# Shaping a nanobody against a Bdellovibrio iron transport protein

The surface covered by this nanobody is built mainly from strands, bordered by loops and part of a helix. It belongs to putative ferrous iron transport protein A from Bdellovibrio.

Target sequence: MNLHDMTIKSGQSVEITGFAGEDVLRERLHEMGLRVGSIITILGKAPFGGPLLIRFNTSFLALRKEEASCALVMLK

Starting nanobody: QLQLVESGGGLVQAGGSLRLSCTASGSTYLQGWFRQGPGKEREFVAYIDVETGDTYYADSVKGRFTISRDNAKNTLYLQMNSLKSEDTAVYYCAAIGAKNRGISVWGKGTRVTVSS

Predicted complex (target, then binder):
């Protein structure tokens, strides 16, 4: 599943297992410090396709739908 | 160096209102409000997308809080109405800019205490 999956709820943690999609979007995720093996916590989901707010290490990130869709994840 | 300064906190009775402000000393593209109540983890409150103007809220504050931004003053606001005791927390604004991706910038916080 990817990070945009509707079954992932606020408060859950996921592990990044891979990246997919367009090179420019994967590069943006990599520039934010996200890597295979990263553990992230979902802080909030915006309605209507708005950004996903996550916690990663000591950082808070706002991912747009298209960015979140590029991160492949599994529930922890 | 990017710095965020929150203001507008204080003591208010339940049912009352406060407006928080956050100013930044540099360029920032994205801003949100978070809060940390006594003995709790920091939680998301509200977020505004500076490109689209879309607003997003935690379920616990929907309909009571309104986030807005004055781009000319580079100032972020949080209008808090119908305050409840569970809204008692230190409120933080946060910025994530394109140049600061992956880095959270926090202010020192402003304390809101809601008494019954």
């Amino acid at each position: 599943m990817n990070l945009h999956d509707m079954t992932i709820k606020s408060g859950q943690s996921v592990e990044i297992t891979g990246f997919a999609g367009e090179d420019v979007l994967r590069e943006r995720l990599h520039e934010m410090g996200l890597r295979v093996g990263s553990i992230i916590t979902i802080l909030g989901k915006a309605p209507f396709g708005g950004p996903l707010l996550i916690r990663f290490n000591t950082s808070f990130l706002a991912l747009r739908k298209e960015e979140a869709s590029c991160a492949l994840v599994m529930l922890k | 160096q990017l710095q965020l300064v929150e203001s507008g906190g204080g003591l208010v009775q339940a049912g009352g209102s406060l407006r928080l402000s956050c100013t930044a000393s540099g360029s920032t593209y994205l801003q949100g409000w978070f809060r940390q109540g006594p003995g709790k983890e920091r939680e998301f409150v509200a977020y505004i997308d500076v490109e689209t103007g879309d607003t997003y809220y935690a379920d616990s504050v929907k309909g009571r809080f309104t986030i807005s931004r004055d781009n000319a003053k580079n100032t972020l606001y949080l209008q808090m109405n119908s305050l409840k005791s569970e809204d008692t927390a230190v409120y933080y604004c946060a910025a994530i800019g394109a140049k600061n991706r992956g880095i959270s910038v926090w202010g020192k916080g402003t304390r809101v205490t809601v008494s019954s």

All structures and effects on binding come from computation, not experiment. Each variant is built on the best design so far, called the template. Replaced residues are always the nanobody's, and the partners they touch are the target's. Numbering is sequential along each chain and follows no antibody scheme.

## 1. Positions 29, 54, 56 and 101

The first variant changes tyrosine 29 to tryptophan, aspartate 54 to glycine, tyrosine 56 to valine and arginine 101 to tyrosine. The starting nanobody cannot be placed reliably, so its contacts are unknown.

Together, the replacements greatly strengthen predicted binding and give the new template. Trp29 rests against target Pro51, Ala62 and Arg64, Gly54 grazes Pro47, and Val56 covers Gly44 and Ala46. Tyr101 meets Arg28 and Met32 and shares a backbone hydrogen bond with Ala62. Nonpolar packing plausibly settles the complex, though no single replacement can be credited.

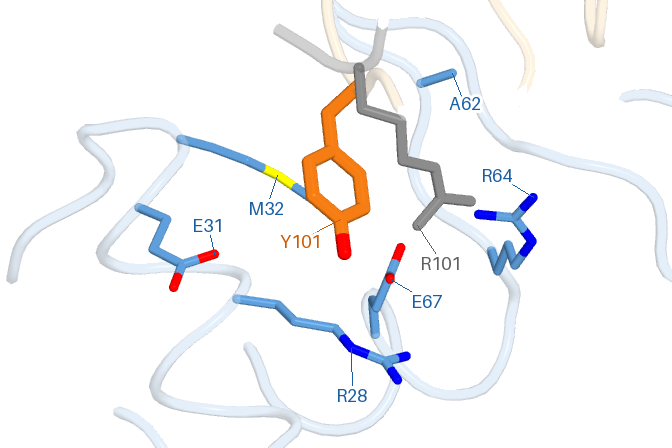
Arginine 101 (gray, old binder overlaid on the new pose) to tyrosine (orange), with target Arg28, Met32 and Ala62 in blue. Throughout, dashed lines are the polar contacts of just the one model drawn; some don't hold up in repeat predictions, and the text doesn't count them.

## 2. Position 102

Changing glycine 102 to tryptophan enlarges a residue that only brushes target Phe60 and Leu61. The variant likely wins on binding by a wide computed margin and becomes the template. Trp102 lies against Leu61. Covering that leucine may help, as may the loss of glycine's flexibility.

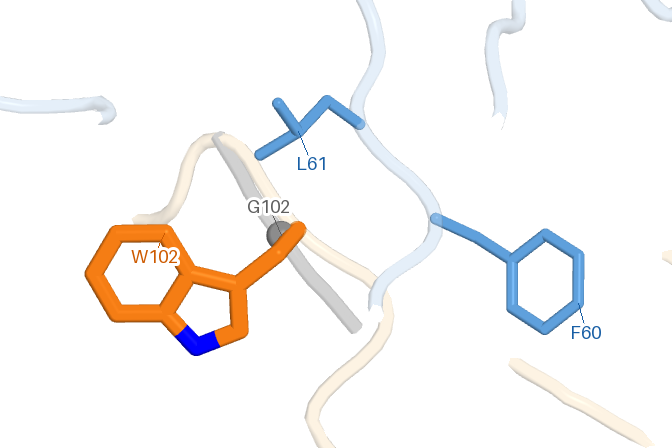
Glycine 102 to tryptophan, with target Phe60 and Leu61.

## 3. Positions 29, 56, 101 and 102

This variant changes tryptophan 29 to tyrosine, valine 56 to tyrosine, tyrosine 101 to serine and tryptophan 102 to glycine. Their partners include target Pro51, Ala46, Met32 and Leu61, respectively. Modelled binding is severely impaired, and no reliable complex emerges. Undoing much of the acquired packing at once probably explains this.

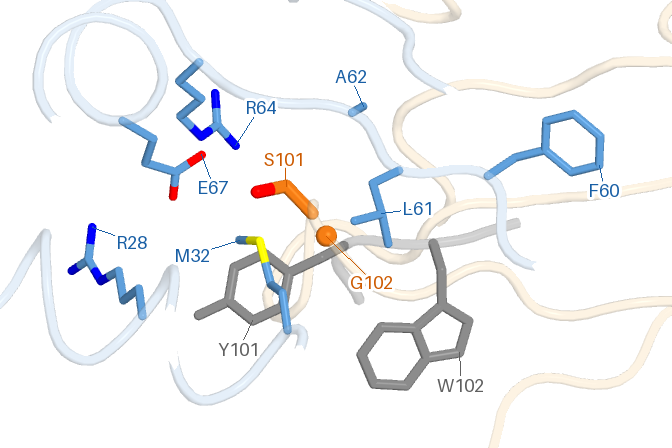
Tyrosine 101 to serine and tryptophan 102 to glycine, with target Met32 and Leu61.

## 4. Positions 29, 54, 101 and 102

Tryptophan 29 to tyrosine and tryptophan 102 to glycine recur, now with glycine 54 to aspartate and tyrosine 101 to proline. Gly54 skims target Pro47 and Phe48, while Tyr101 touches Arg28 and Met32. Predicted binding weakens sharply. With no dependable placement, contacts cannot show which replacement is responsible.

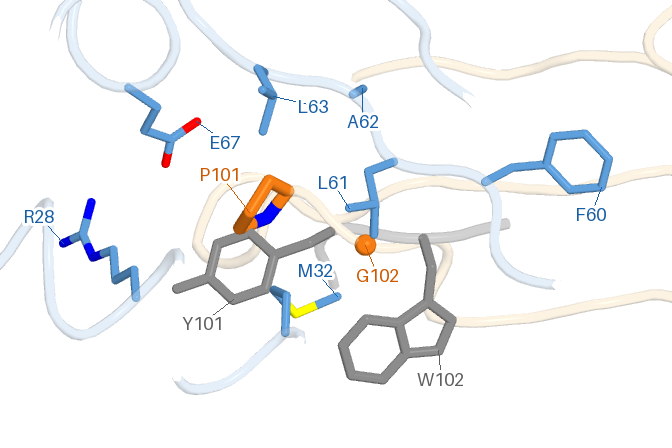
Tyrosine 101 to proline and tryptophan 102 to glycine, with target Met32 and Leu61.

## 5. Positions 56, 96 and 101

Valine 56 to tryptophan, isoleucine 96 to phenylalanine and tyrosine 101 to glutamate alter residues lying on target Gly44 through Ala46, on Ala62 and on Met32, respectively. The variant is expected to lose heavily to the template, and its position becomes uncertain. Crowding by the larger rings, or a charge beside Met32, may contribute.

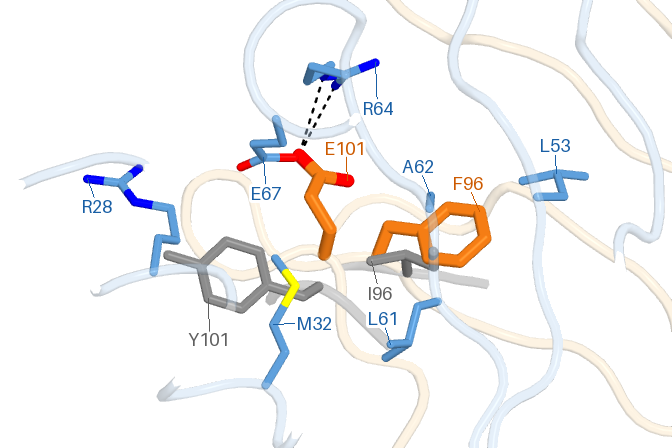
Tyrosine 101 to glutamate and isoleucine 96 to phenylalanine, with target Met32 and Ala62.

## 6. Positions 29, 47, 98 and 101

The replacements are tryptophan 29 to tyrosine, tyrosine 47 to alanine, alanine 98 to valine and tyrosine 101 to asparagine. Tyr47 hydrogen-bonds to the target backbone at Gly44, Lys45, Ala46 and Pro51, whereas Ala98 has no lasting partner.

The model reports greatly impaired binding. Ala47 loses those bonds and hardly reaches Leu53, Tyr29 lacks the Ala62 contact, and Val98 stays unengaged. Asn101 gains hydrogen bonds, including one to Glu67, which apparently cannot offset the losses.

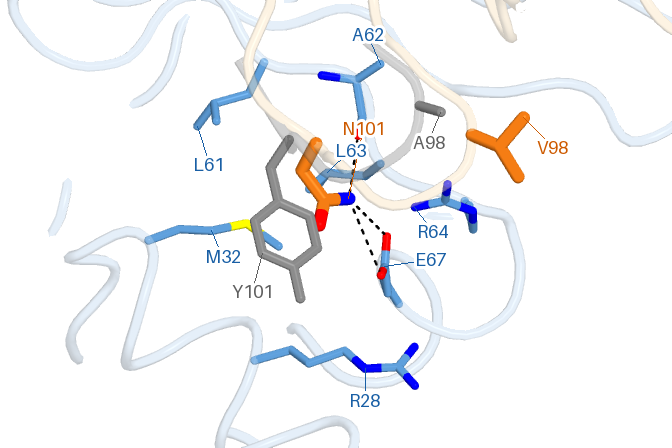
Tyrosine 101 to asparagine and alanine 98 to valine, with target Met32, Ala62 and Glu67.

## 7. Position 97

Glycine 97 to proline affects a residue with no persistent target contact. It leaves predicted binding about unchanged, and the template stays. Pro97 is equally unengaged. Nanobody Tyr101 leaves target Arg28, suggesting that this contact is dispensable.

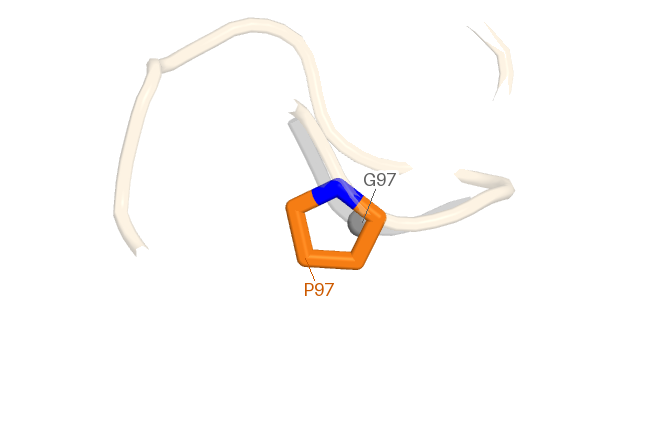
Glycine 97 to proline, with no target residue near enough to draw.

## 8. Position 29

Tryptophan 29 to isoleucine replaces the ring that lies on target Pro51, Ala62 and Arg64. Against the template, it likely loses by a wide computed margin. Ile29 holds none of these contacts, and nanobody Leu30 and Tyr47 lose target Pro51 and Gly44, respectively. A short, branched side chain probably cannot span the patch that the indole covers.

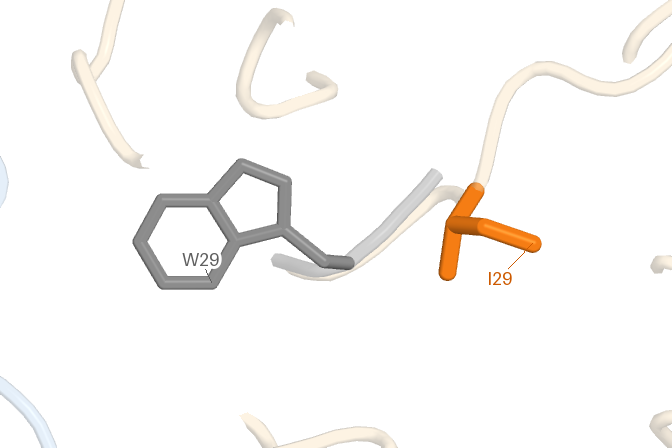
Tryptophan 29 to isoleucine, with the old binder overlaid on the new pose and no target residue near enough to draw.

## 9. Position 101

Tyrosine 101 to proline is now made alone, removing the ring that touches target Arg28 and Met32. Modelled binding is strongly impaired. Pro101 still touches Met32 and keeps the backbone bond with Ala62, so those contacts seem insufficient without tyrosine's broad side chain.

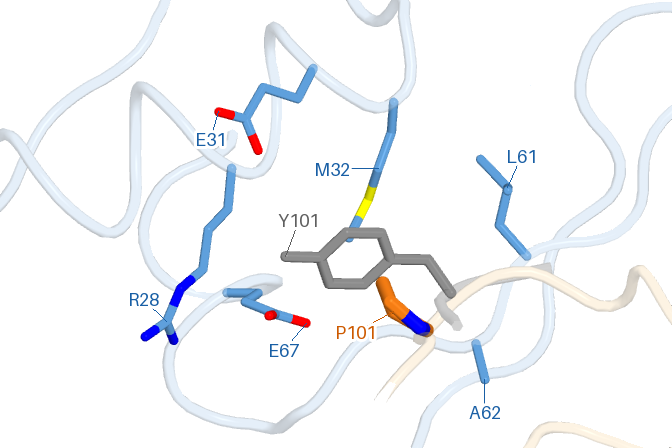
Tyrosine 101 to proline, with target Arg28, Met32 and Ala62.

## 10. Positions 30, 47 and 96

This variant changes leucine 30 to asparagine, tyrosine 47 to tryptophan and isoleucine 96 to valine. Leu30 touches target Pro51, Tyr47 bonds to the target backbone, and Ile96 rests on Ala62.

Predicted binding weakens greatly. Asn30 disengages, Val96 scarcely reaches Ala62, and Trp47 retains only Leu53. Nanobody Trp29 also loses all its packing. Aromatic bulk may be no substitute for the tyrosine hydroxyl, although the other replacements confound that reading.

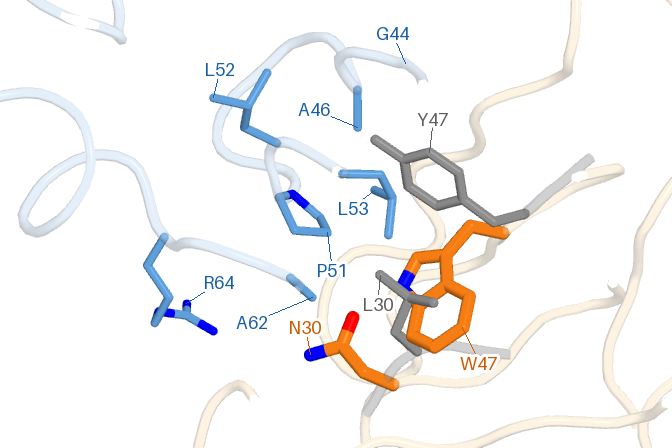
Tyrosine 47 to tryptophan and leucine 30 to asparagine, with target Gly44, Pro51 and Leu53.

## 11. Positions 54, 56 and 101

Glycine 54 to isoleucine, valine 56 to isoleucine and tyrosine 101 to isoleucine alter residues beside target Pro47, Ala46 and Met32, respectively. The variant is expected to bind far less well than the template, and no trustworthy complex is found. Losing the Tyr101 ring is a plausible cause, though it is not isolated here.

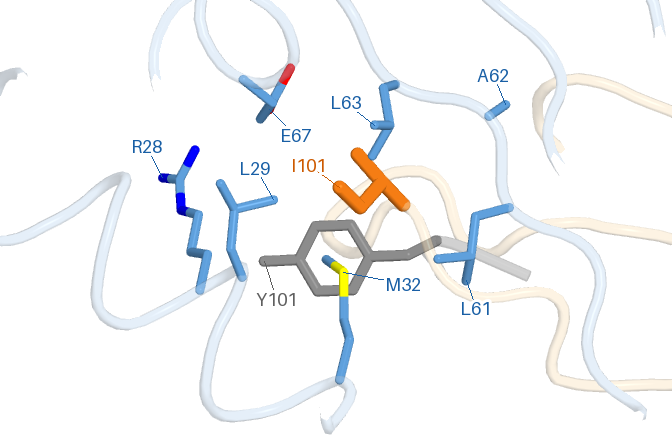
Tyrosine 101 to isoleucine, with target Arg28, Met32 and Ala62.

## 12. Positions 54, 55 and 102

The replacements are glycine 54 to histidine, threonine 55 to leucine and tryptophan 102 to methionine. Gly54 and Thr55 graze target Pro47, and Trp102 covers Leu61.

Computed binding is much impaired. His54 presses on Pro47 and Phe48, Leu55 has no stable partner, and Met102 meets Ser59 and Leu61. Nanobody Tyr47 loses its packing on target Ala46, but the contacts do not clearly explain so large a decline.

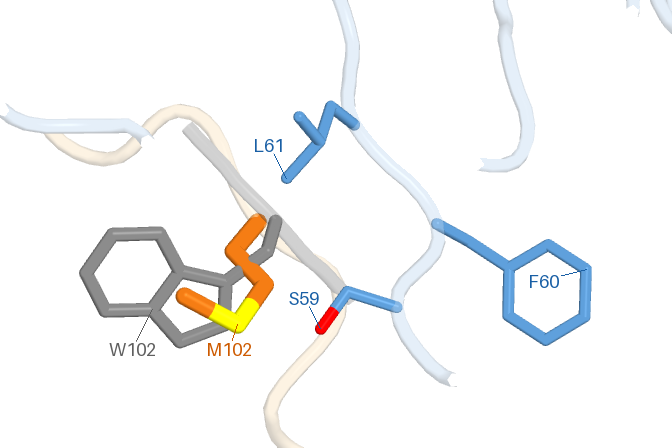
Tryptophan 102 to methionine, with target Ser59, Phe60 and Leu61.

## 13. Position 54

Glycine 54 to arginine puts a long, charged side chain where the template lightly touches target Pro47 and Phe48. It weakens predicted binding. Arg54 lies against Phe48 and hydrogen-bonds to its backbone, yet nanobody Tyr47 again loses its packing on target Ala46. Bulk here may disturb the neighbouring fit.

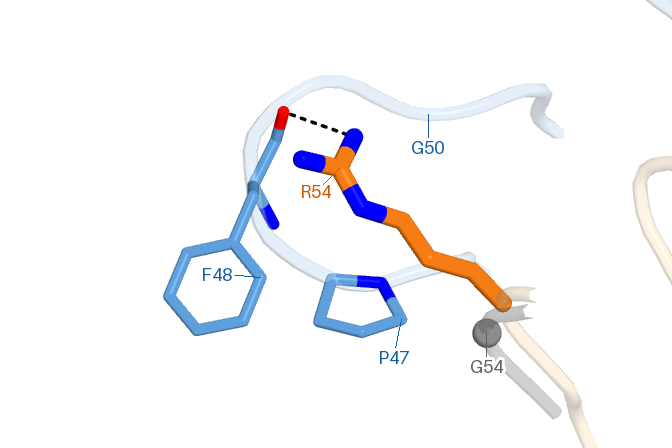
Glycine 54 to arginine, with target Pro47, Phe48 and Gly50.

## 14. Positions 30, 97 and 102

This variant combines leucine 30 to isoleucine, glycine 97 to proline and tryptophan 102 to alanine. Leu30 touches target Pro51, Gly97 has no regular partner, and Trp102 covers Leu61.

It likely wins on predicted binding and becomes the template. Ile30 keeps Pro51, Pro97 remains unengaged, and Ala102 merely brushes Phe60 and Leu61. Nanobody Tyr101 trades target Arg28 for a hydrogen bond to the Glu31 backbone. No replacement can be credited alone, but the earlier gain at 102 may owe more to removing glycine than to adding a ring.

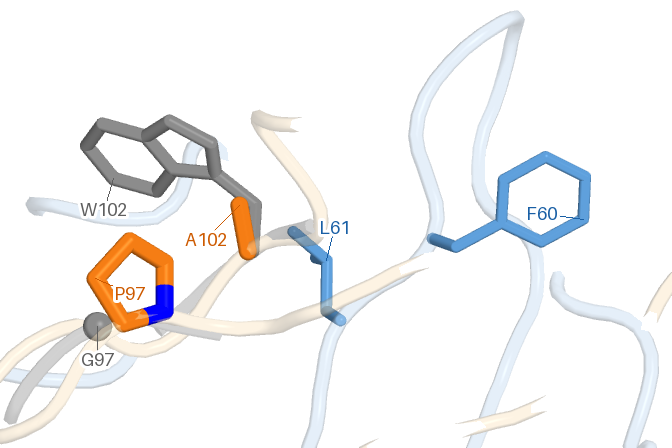
Tryptophan 102 to alanine and glycine 97 to proline, with target Phe60 and Leu61.

## 15. Position 101

Tyrosine 101 to valine shortens a side chain that now bonds to target Glu31 and covers Met32 and Leu61. The model gives greatly impaired binding. Val101 keeps Met32 and the Ala62 backbone bond but loses Glu31 and Leu61, and nanobody Glu51 loses its salt bridge to target Arg64. Like proline, valine probably lacks the necessary reach and hydroxyl.

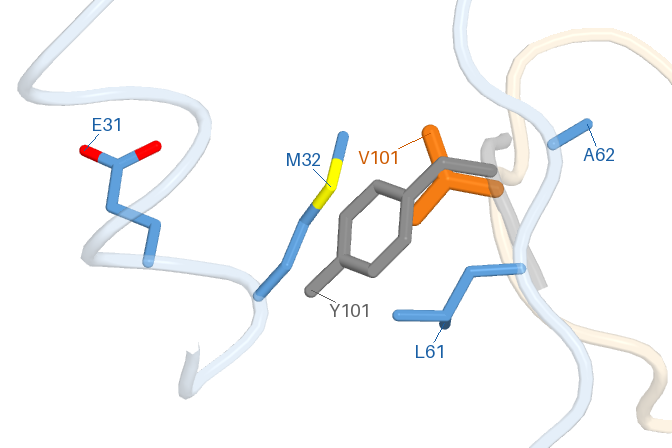
Tyrosine 101 to valine, with target Glu31, Met32, Leu61 and Ala62.

## 16. Positions 47, 96 and 101

The replacements are tyrosine 47 to leucine, isoleucine 96 to tyrosine and tyrosine 101 to methionine. Both template tyrosines hydrogen-bond to the target backbone, and Ile96 touches Ala62.

Predicted binding weakens sharply. Tyr96 gains a bond to the Phe60 backbone, and Met101 packs widely, reaching Leu29 and Leu63. However, Met101 lacks the Glu31 bond and Leu47 keeps only Leu53. The added contacts seemingly cannot repay the loss of both hydroxyls.

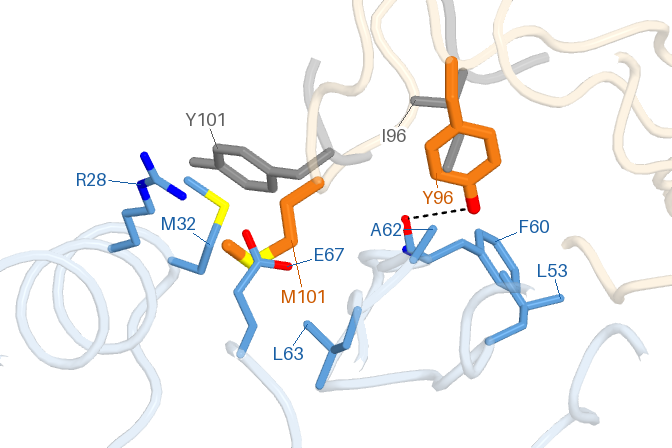
Tyrosine 101 to methionine and isoleucine 96 to tyrosine, with target Met32, Phe60 and Ala62.

## 17. Positions 51, 56 and 103

This variant changes glutamate 51 to serine, valine 56 to isoleucine and isoleucine 103 to tyrosine. Glu51 pairs with target Arg64, Val56 covers Gly44 and Ala46, and Ile103 holds Phe60 through packing and a backbone bond.

It is expected to lose heavily to the template. Ile56 adds Lys45 and Leu53, and Tyr103 preserves the Phe60 contacts, but Ser51 disengages and nanobody Trp29 loses its packing. The salt bridge may help hold Arg64 against that tryptophan.

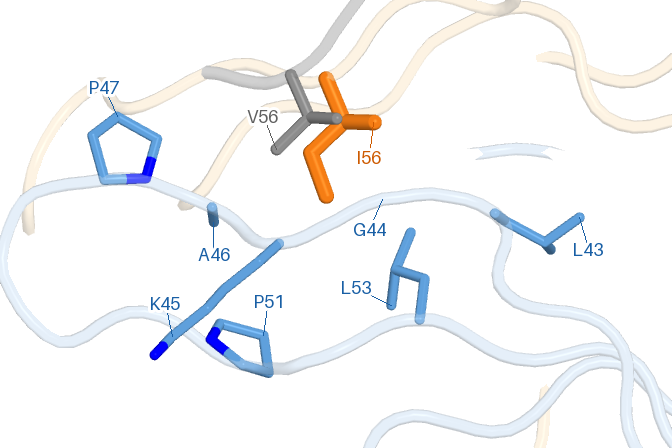
Valine 56 to isoleucine, with target Gly44, Lys45, Ala46 and Leu53.

## What the predictions favor

Variant 14 is the best overall, with a confidently modelled interface and far better predicted binding than the start. It carries forward Trp29, Ile30, Gly54, Val56, Pro97, Tyr101 and Ala102.

Final nanobody: QLQLVESGGGLVQAGGSLRLSCTASGSTWIQGWFRQGPGKEREFVAYIDVETGGTVYADSVKGRFTISRDNAKNTLYLQMNSLKSEDTAVYYCAAIPAKNYAISVWGKGTRVTVSS

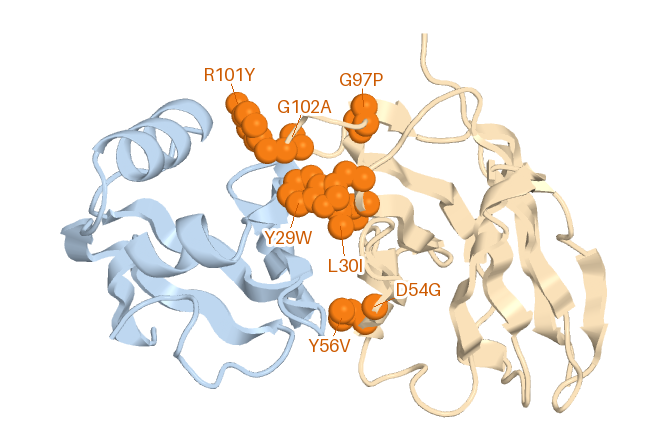
The final complex, with the target pale blue, the nanobody pale orange and side chains that differ from the start as orange spheres.

The predictions favor aromatic side chains that cover the target's nonpolar patches and, with tyrosine, bond to its exposed backbone. Single replacements support nanobody Trp29, over target Pro51, Ala62 and Arg64, and nanobody Tyr101, against target Glu31, Met32 and Leu61. Combined replacements suggest keeping the nanobody's Tyr47 for its hydroxyl and Glu51 for its salt bridge.

Around these, the nanobody's Ile30, Val56, Ile96 and Ile103 supply aliphatic packing, and its Phe34, Phe44 and Trp106 together cover target Leu43, Leu53 and Phe60. Its backbone at 101 and 103 pairs with target Ala62 and Phe60, and alanine suffices at 102 alongside Ile30 and Pro97.

The predictions disfavor smaller side chains at nanobody positions 29 and 101, bulk at 54, glycine at 102 and, less certainly, loss of the hydroxyl at 47, even when such changes add contacts elsewhere.